A single glutamate stands out at this site, the only acidic residue among the helices, strands and loops that make it up. It belongs to our target, a RelE/ParE family toxin of a type II toxin-antitoxin system from Sphingobacteriaceae. The binder is a nanobody, numbered sequentially along its chain. Every structure and binding effect here is computed rather than measured.

Target: MITYKTVLYLKAQRELSKSYEWYEKQKSGLGEKFINQVKLDFQVIAKNPKHYPNKASKYREFVMKNYPYLIIYEIDEVNNEILIASIFHEKRNPKLK

Starting nanobody: QVQLQESGGGLVQAGGSLRLSCAASGHTSNINAIGWFRQAPGKEREFVGAILWSIPYTSYADSVKDRFTISRDNAKNTVYLEMNNLKPEDTAVYYCAAIARGRRFTIYEEDFAYWGQGTQVTVSS

Predicted complex (target, then binder):
């Protein structure tokens, strides 16, 4: 089994930071719980990155466990990387994917 | 512009624990992430783990996952590497390094713009 490394695009980093801050404003510790679930879902993707659907593009979609977010990613087969393009809130704005 | 100084290295027995510190100074607003790398004698330098500067998102090499923990003390501009259950193969010079603001979070050493001088960790059997 090929081991894929996770790389975050700047858009995904900014989205993580905003969502973390939002959850922390709701209750201390909820941001950390969100980040922990993101990390678990990245591990699931990395174990079988071709399993999840794409929509006629290089980007694939993974539905986060227990959160209303999509993880948008692509696979770099040359470098064995999962490139996280966005961590997108489903109800916010789908055109910003 | 950004200076990094590692500390906390030393000699420890196998199975022991050690905490390294990476103190950041200068233009610390220019830091996106802090990573740890290590280089054993005769080996290439390898990624150990990293943490985003602004939030507690971490990534670890498989060889240290579940034994090493990276954390940040915002008040001290310091990142820690907590190393537990140390093994002789963890013996190396440990470097902290920083990814500059505006650059993506990666595990590749060529993407780290600022580097500390390194601290020696020796694990005896």
């Amino acid at each position: 089994m090929i081991t894929y490394k996770t790389v975050l695009y700047l858009k995904a980093q900014r989205e993580l930071s905003k969502s973390y801050e939002w959850y922390e404003k709701q209750k201390s510790g909820l941001g950390e719980k969100f980040i922990n679930q993101v990390k678990l879902d990245f591990q699931v993707i990395a174990k079988n990155p071709k399993h999840y659907p794409n929509k006629a593009s290089k980007y694939r979609e993974f539905v986060m466990k227990n959160y209303p977010y999509l993880i948008i990613y692509e696979i770099d087969e040359v470098n064995n990387e999962i490139l996280i393009a966005s961590i997108f809130h489903e109800k916010r704005n789908p055109k910003l994917k | 512009q950004v200076q990094l100084q590692e500390s906390g290295g030393g000699l420890v027995q196998a199975g022991g624990s050690l905490r390294l510190s990476c103190a950041a100074s200068g233009h610390t607003s220019n830091i996106n992430a802090i990573g740890w790398f290590r280089q054993a004698p005769g080996k290439e330098r390898e990624f150990v783990g990293a943490i985003l500067w602004s939030i507690p998102y971490t990534s670890y090499a498989d060889s240290v996952k579940d034994r090493f923990t990276i954390s940040r003390d915002n008040a001290k501009n310091t990142v820690y590497l907590e190393m537990n259950n140390l093994k002789p193969e963890d013996t190396a010079v440990y470097y902290c390094a920083a990814i500059a603001r505006g650059r993506r979070f990666t595990i590749y050493e060529e993407d780290f713009a600022y580097w500390g001088q390194g601290t020696q960790v020796t694990v005896s059997s």

Each trial edits the best nanobody so far, the parent sequence, and is compared with it. Edited residues are always the binder's.

## Trial 1: positions 52 and 103

Q: Leu52 in CDR2 grazes target Leu8 and Gln13, and Arg103 in CDR3 grazes target Leu10 and Gln13. Does p.Leu52Ser + p.Arg103Leu favour binding?

A: It strongly disfavours predicted binding, and no reliable complex emerges. Such light contacts do not explain the loss.

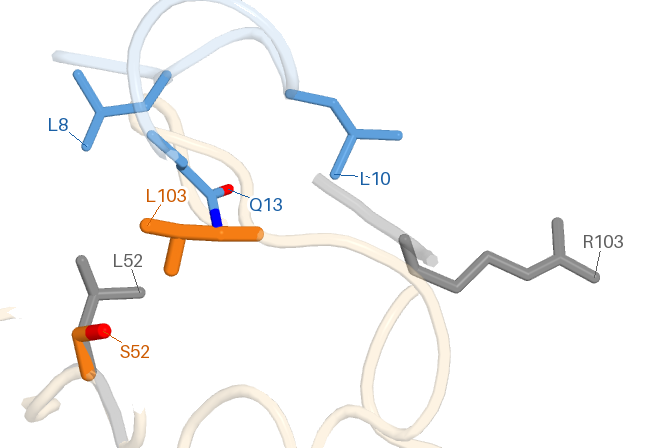
p.Leu52Ser + p.Arg103Leu on the parent's pose near Leu8, Leu10 and Gln13, with old side chains gray, new ones orange and target residues blue. Here and below, any dashes link polar atoms that lie close in one sampled model; the text goes by what most predictions agree on, which may be fewer bonds.

## Trial 2: positions 32 and 105

Q: Asn32 in CDR1 hydrogen-bonds to target Gln13. Phe105 in CDR3 rests on target Leu8, and its backbone bonds to Leu8's backbone and to Gln13. Does p.Asn32Gln + p.Phe105Thr leave affinity intact?

A: No, predicted affinity drops sharply, leaving the placement uncertain. Threonine may be too small to cover Leu8, though either edit could be responsible.

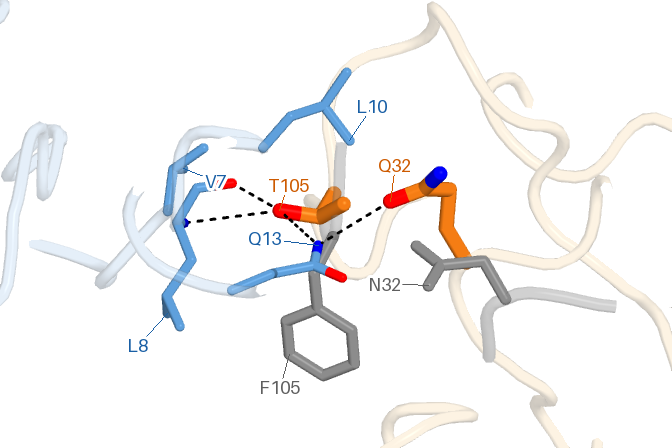
p.Asn32Gln + p.Phe105Thr near target Leu8 and Gln13.

## Trial 3: positions 57 and 108

Q: Tyr57 in CDR2 nestles against target Leu8, Ile35, Lys39 and Phe42. Tyr108 in CDR3 leans on and hydrogen-bonds to target Glu81. Will the target be bound less tightly after p.Tyr57Phe + p.Tyr108Arg?

A: No, more tightly in the model, and both edits carry forward. Phe57 keeps the same neighbours, Arg108 forms a salt bridge with Glu81, and binder Thr106 now meets target Val7. Shedding a hydroxyl in a greasy patch and pairing opposite charges could both help.

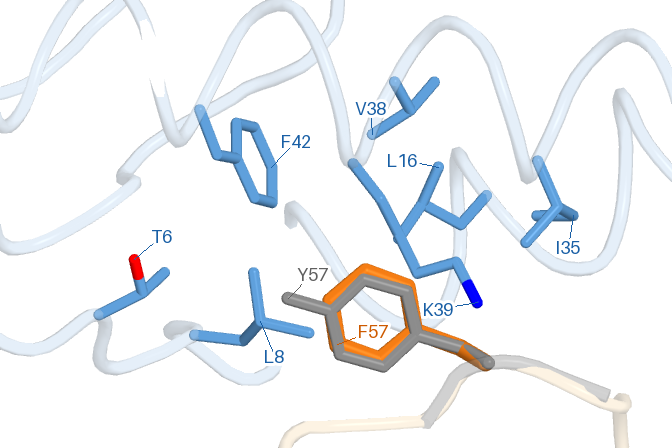
p.Tyr57Phe among target Leu8, Ile35, Lys39 and Phe42.

## Trial 4: positions 106 and 108

Q: Thr106 sits against target Val7, and Arg108 pairs with target Glu81. Is p.Thr106Met + p.Arg108Asn an improvement?

A: No, a large predicted regression, without a trustworthy binding mode. Asparagine gives up the charge, and methionine may be too long for the space beside Val7.

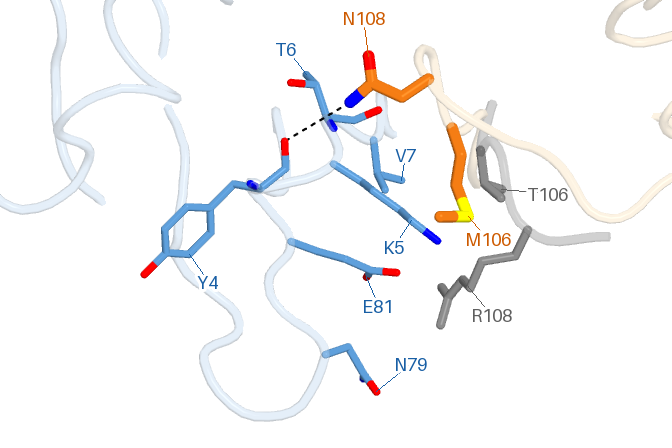
p.Thr106Met + p.Arg108Asn near target Val7 and Glu81.

## Trial 5: positions 54, 103 and 106

Q: Ser54 in CDR2 hydrogen-bonds to target Ser17, Arg103 skims target Leu10 and Gln13, and Thr106 meets target Val7. Is p.Ser54Ala + p.Arg103Gly + p.Thr106Ser positive, negative or null for affinity?

A: Positive, the prediction says, and this becomes the parent sequence. Ala54 only brushes Ser17, while Ser106 stays on Val7. Gly103 takes over the backbone hydrogen bond to Gln13 from binder Phe105, and binder Arg104 gains a salt bridge to target Glu81. Smaller residues may let CDR3 settle more closely.

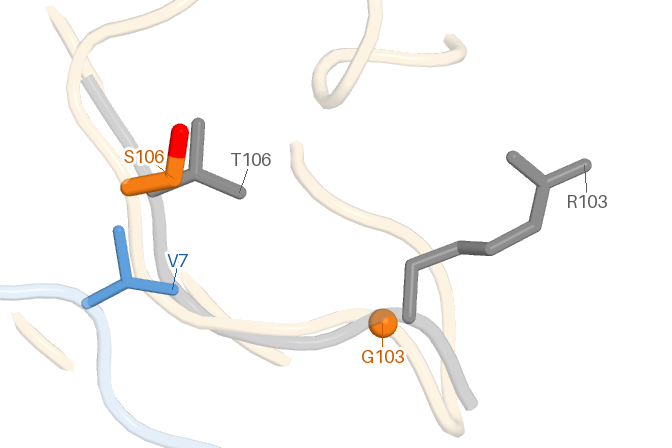
p.Arg103Gly + p.Thr106Ser with target Val7.

## Trial 6: positions 55, 106 and 108

Q: Ile55 in CDR2 lies along target helix residues Leu16, Ser17 and Tyr20. Ser106 contacts target Val7, and Arg108 now only skims target Asn79 and Glu81. Is p.Ile55Thr + p.Ser106Thr + p.Arg108Tyr expected to enhance or reduce affinity?

A: It is expected to reduce it greatly. Thr55 loses Leu16, and Thr106 hardly reaches Val7. Tyr108 rests on and hydrogen-bonds to Glu81, but binder Arg104 loses its salt bridge there. Thinner hydrophobic cover and the missing charge pair probably both cost.

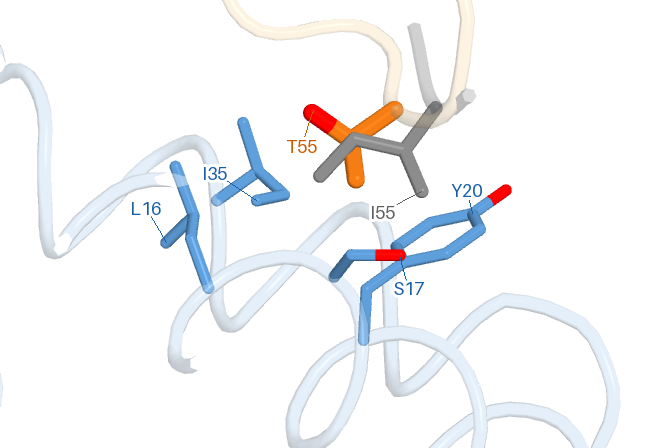
p.Ile55Thr beside target Leu16, Ser17 and Tyr20.

## Trial 7: positions 52 and 106

Q: Leu52 now presses on target Gln13, and Ser106 on target Val7. Does p.Leu52Ser + p.Ser106Arg favour or disfavour binding?

A: It heavily disfavours modelled binding, and no dependable pose is found. Ser52 has now appeared in two failed pairs, hinting that leucine's bulk matters, but arginine could also crowd Val7.

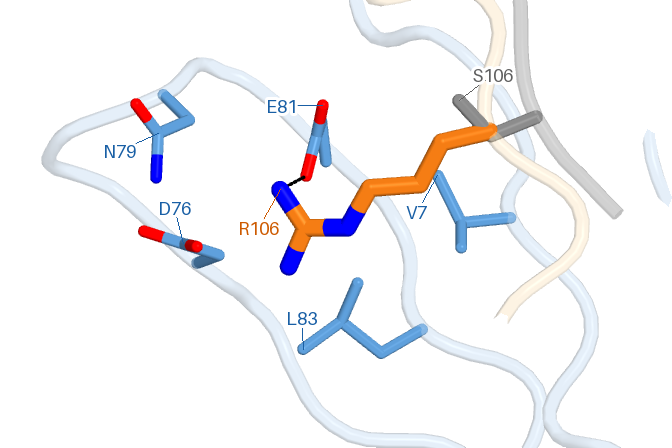
p.Ser106Arg near target Val7, Glu81 and Leu83.

## Trial 8: positions 32 and 107

Q: Asn32 hydrogen-bonds to target Gln13, and Ile107 in CDR3 lies against target Lys5. Does affinity survive p.Asn32Ala + p.Ile107Glu?

A: Predicted affinity actually increases, and both edits join the parent sequence. Ala32 scarcely touches Gln13, while Glu107 keeps the packing on Lys5 and adds a salt bridge. That charge pair is the likelier source of the gain.

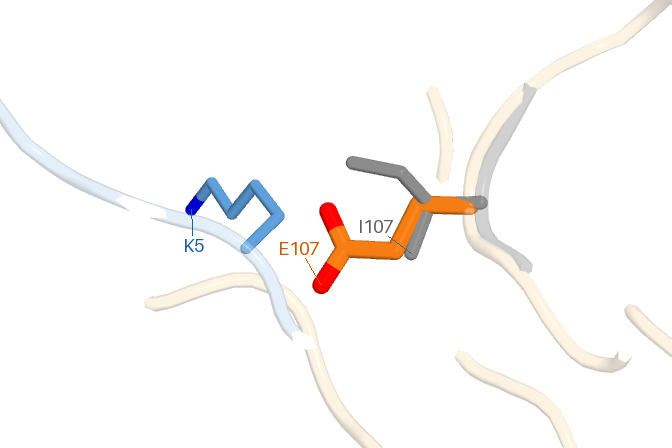
p.Ile107Glu beside target Lys5.

## Trial 9: positions 52, 57 and 102

Q: Leu52 contacts target Gln13, Phe57 sits among target Leu8, Leu16, Ile35, Lys39 and Phe42, and Gly102 in CDR3 grazes target Leu10. Is the target bound less tightly after p.Leu52Ala + p.Phe57Leu + p.Gly102Thr?

A: Yes, far less tightly, as computed. Ala52 makes no lasting contact, Leu57 misses Leu16 and Phe42, and Thr102 still just grazes Leu10. Binder Ile55 and Pro56 pick up target Ile35, and Pro56 also Glu32, but the bridge from binder Arg104 to Glu81 goes. The smaller side chains likely underfill the interface.

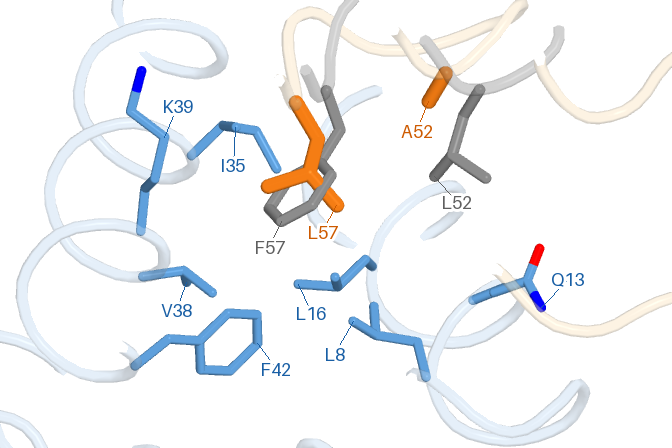
p.Leu52Ala + p.Phe57Leu near target Gln13, Leu16 and Phe42.

## Trial 10: positions 55 and 57

Q: Ile55 covers target Leu16, Ser17 and Tyr20, while Phe57 fills the neighbouring hydrophobic patch. Does p.Ile55Val + p.Phe57Lys improve binding?

A: No, the prediction is a severe regression with no convincing complex. Valine offers less surface, and lysine would put a positive charge among greasy residues, close to target Lys39.

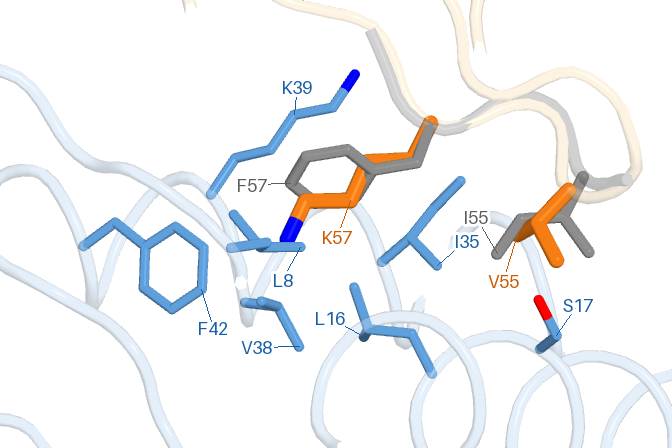
p.Ile55Val + p.Phe57Lys on the parent's pose near target Leu16, Lys39 and Phe42.

## Trial 11: positions 55 and 57 again

Q: Ile55 and Phe57 both touch target Leu16. How does p.Ile55Arg + p.Phe57Ile rate for affinity?

A: Strongly negative, most likely, and the model cannot place the binder confidently. Arginine may suit the leucine poorly, and isoleucine lacks the ring's reach.

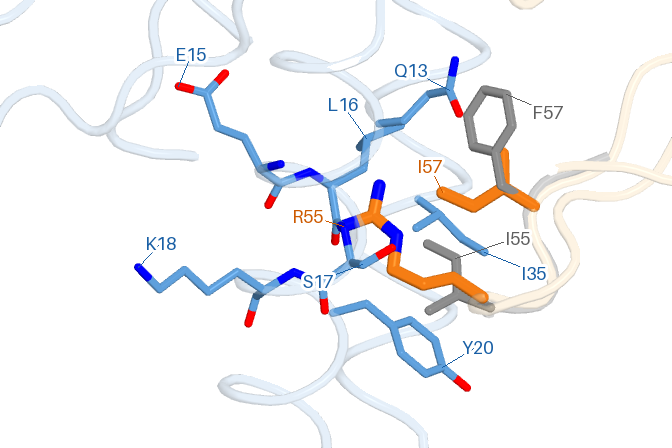
p.Ile55Arg + p.Phe57Ile on the parent's pose near target Leu16, Ser17 and Tyr20.

## Trial 12: positions 54 and 108

Q: Ala54 brushes target Ser17, and Arg108 again bridges to target Glu81. Should p.Ala54Asp + p.Arg108Thr enhance or reduce affinity?

A: It is expected to do neither, so the parent sequence stays. Asp54 and Thr108 only skim those same partners. Arg108's bridge looks dispensable, perhaps because binder Arg104 also pairs with Glu81.

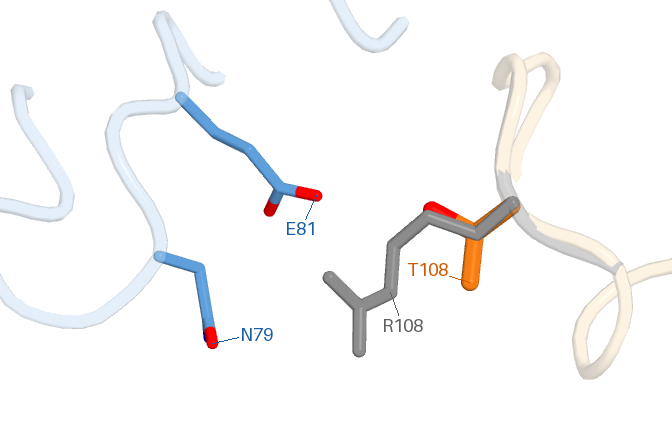
p.Arg108Thr near target Asn79 and Glu81.

## Trial 13: positions 55, 58 and 105

Q: Ile55 lies on the target's Leu16 helix, and Thr58 in CDR2 hydrogen-bonds to target Lys39. Phe105 pairs backbones with target Leu8 and rests on Leu8 and Gln13. Does p.Ile55Val + p.Thr58Val + p.Phe105Asn favour binding?

A: It greatly disfavours predicted binding, and the pose is unresolved. Val58 has no hydroxyl for Lys39, and the other edits shed hydrophobic surface. Any of these could be at fault.

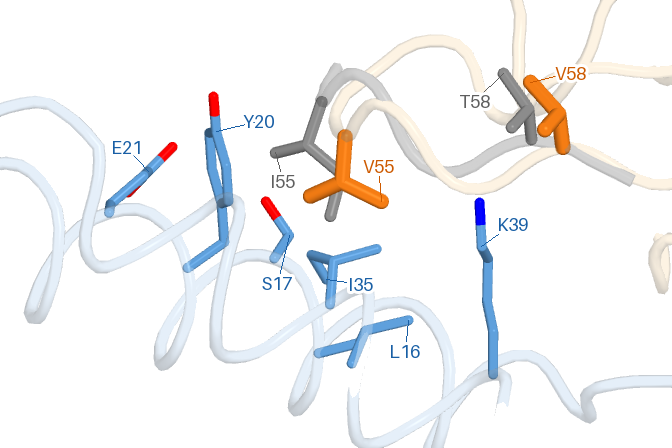
p.Ile55Val + p.Thr58Val near target Leu16, Tyr20 and Lys39.

## Trial 14: positions 104 and 106

Q: Arg104 stretches over target Val7 and Tyr9 and bridges to Glu81, while Ser106 contacts Val7. Does p.Arg104Lys + p.Ser106Asp leave affinity intact?

A: No, computed affinity drops. Both keep their packing, but Lys104 makes no salt bridge. Lysine may fall short of Glu81, and Asp106 may be repelled by it.

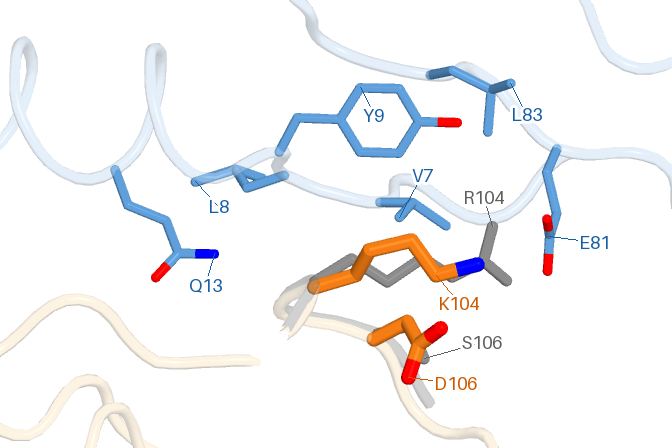
p.Arg104Lys + p.Ser106Asp near target Val7, Tyr9 and Glu81.

## Trial 15: positions 106 and 108

Q: Ser106 touches target Val7, and Arg108 pairs with target Glu81. Will binding be looser after p.Ser106Thr + p.Arg108Tyr?

A: Yes, it is predicted to be looser. Thr106 stays on Val7, and Tyr108 trades the salt bridge for packing and a hydrogen bond. Trial 12 tolerated losing that bridge, so added bulk may be the problem, though the contacts do not settle it.

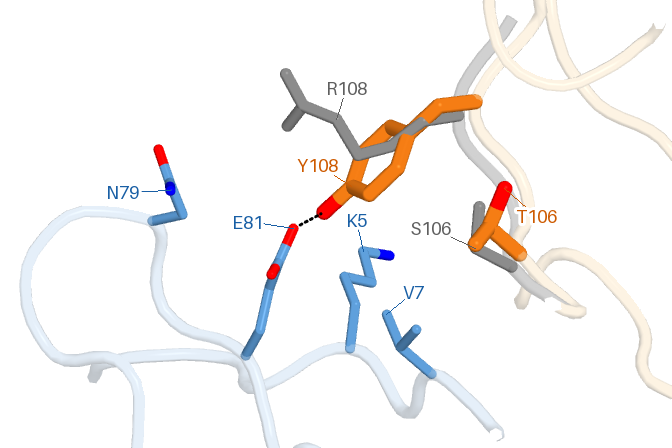
p.Ser106Thr + p.Arg108Tyr near target Val7 and Glu81.

## Trial 16: positions 32, 104 and 107

Q: Ala32 grazes target Gln13, Arg104 engages target Val7, Tyr9 and Glu81, and Glu107 pairs with target Lys5. Is p.Ala32Leu + p.Arg104Phe + p.Glu107Tyr an improvement?

A: No, a major modelled regression, and the binder shifts. Leu32 still grazes Gln13, Phe104 moves to target Leu8, and Tyr107 finds no stable partner. Binder Phe57 leaves Leu8 and Leu16 and gains Asn36, Phe105 picks up Ile35 and Phe42, and Leu52 loses Gln13. The lost salt bridges probably helped hold CDR3 in register.

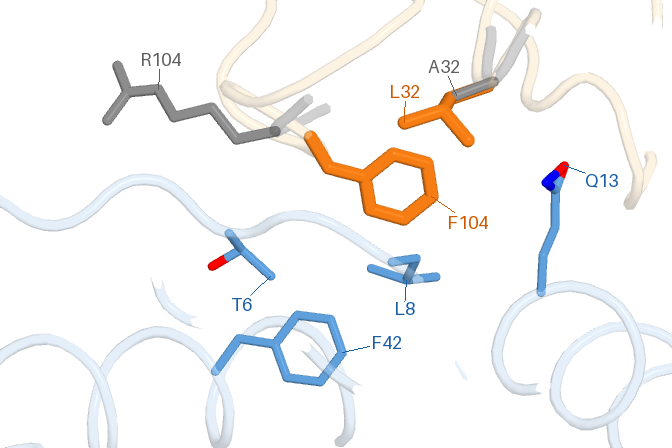
p.Ala32Leu + p.Arg104Phe near target Leu8 and Gln13, with the old binder laid onto the new pose.

## What this target wants

The best design comes from trial 8 and includes the edits of trials 3 and 5. Its modelled interface is confident, and it is predicted to bind far better than the start.

Final nanobody: QVQLQESGGGLVQAGGSLRLSCAASGHTSNIAAIGWFRQAPGKEREFVGAILWAIPFTSYADSVKDRFTISRDNAKNTVYLEMNNLKPEDTAVYYCAAIARGGRFSEREEDFAYWGQGTQVTVSS

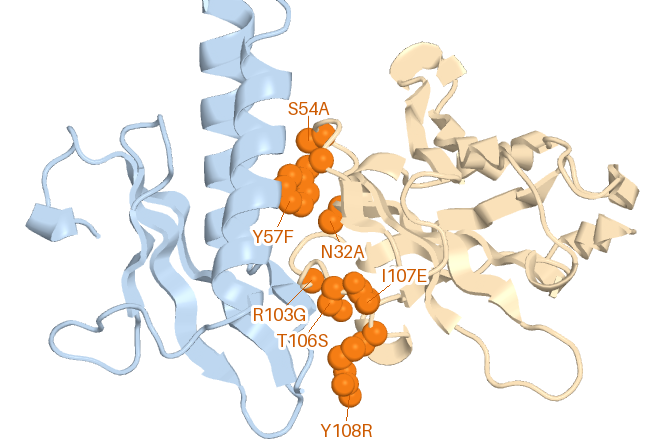
The final complex, with the target pale blue, the binder pale orange and side chains changed from the start as orange spheres.

Edits always came in groups, so each position's preference is an inference. In CDR2, the predictions favour hydrophobic bulk: Phe57 in the patch around target Leu8, Ile35 and Phe42, Ile55 and Pro56 along the helix bearing Leu16 and Tyr20, and Leu52 against Gln13. Thr58 supplies a hydrogen bond to target Lys39.

In CDR3, they favour Phe105 on target Leu8, a flexible Gly103 near Gln13 and a small, neutral residue at 106 beside Val7. Complementary charges flank these, with Arg104 for target Glu81 and Glu107 for target Lys5. Binder positions 54 and 108 look more forgiving.

The predictions argue against shrinking the hydrophobic anchors, putting charge at binder positions 55 or 57, enlarging 106, or trading the charges at 104 and 107 for aromatic rings.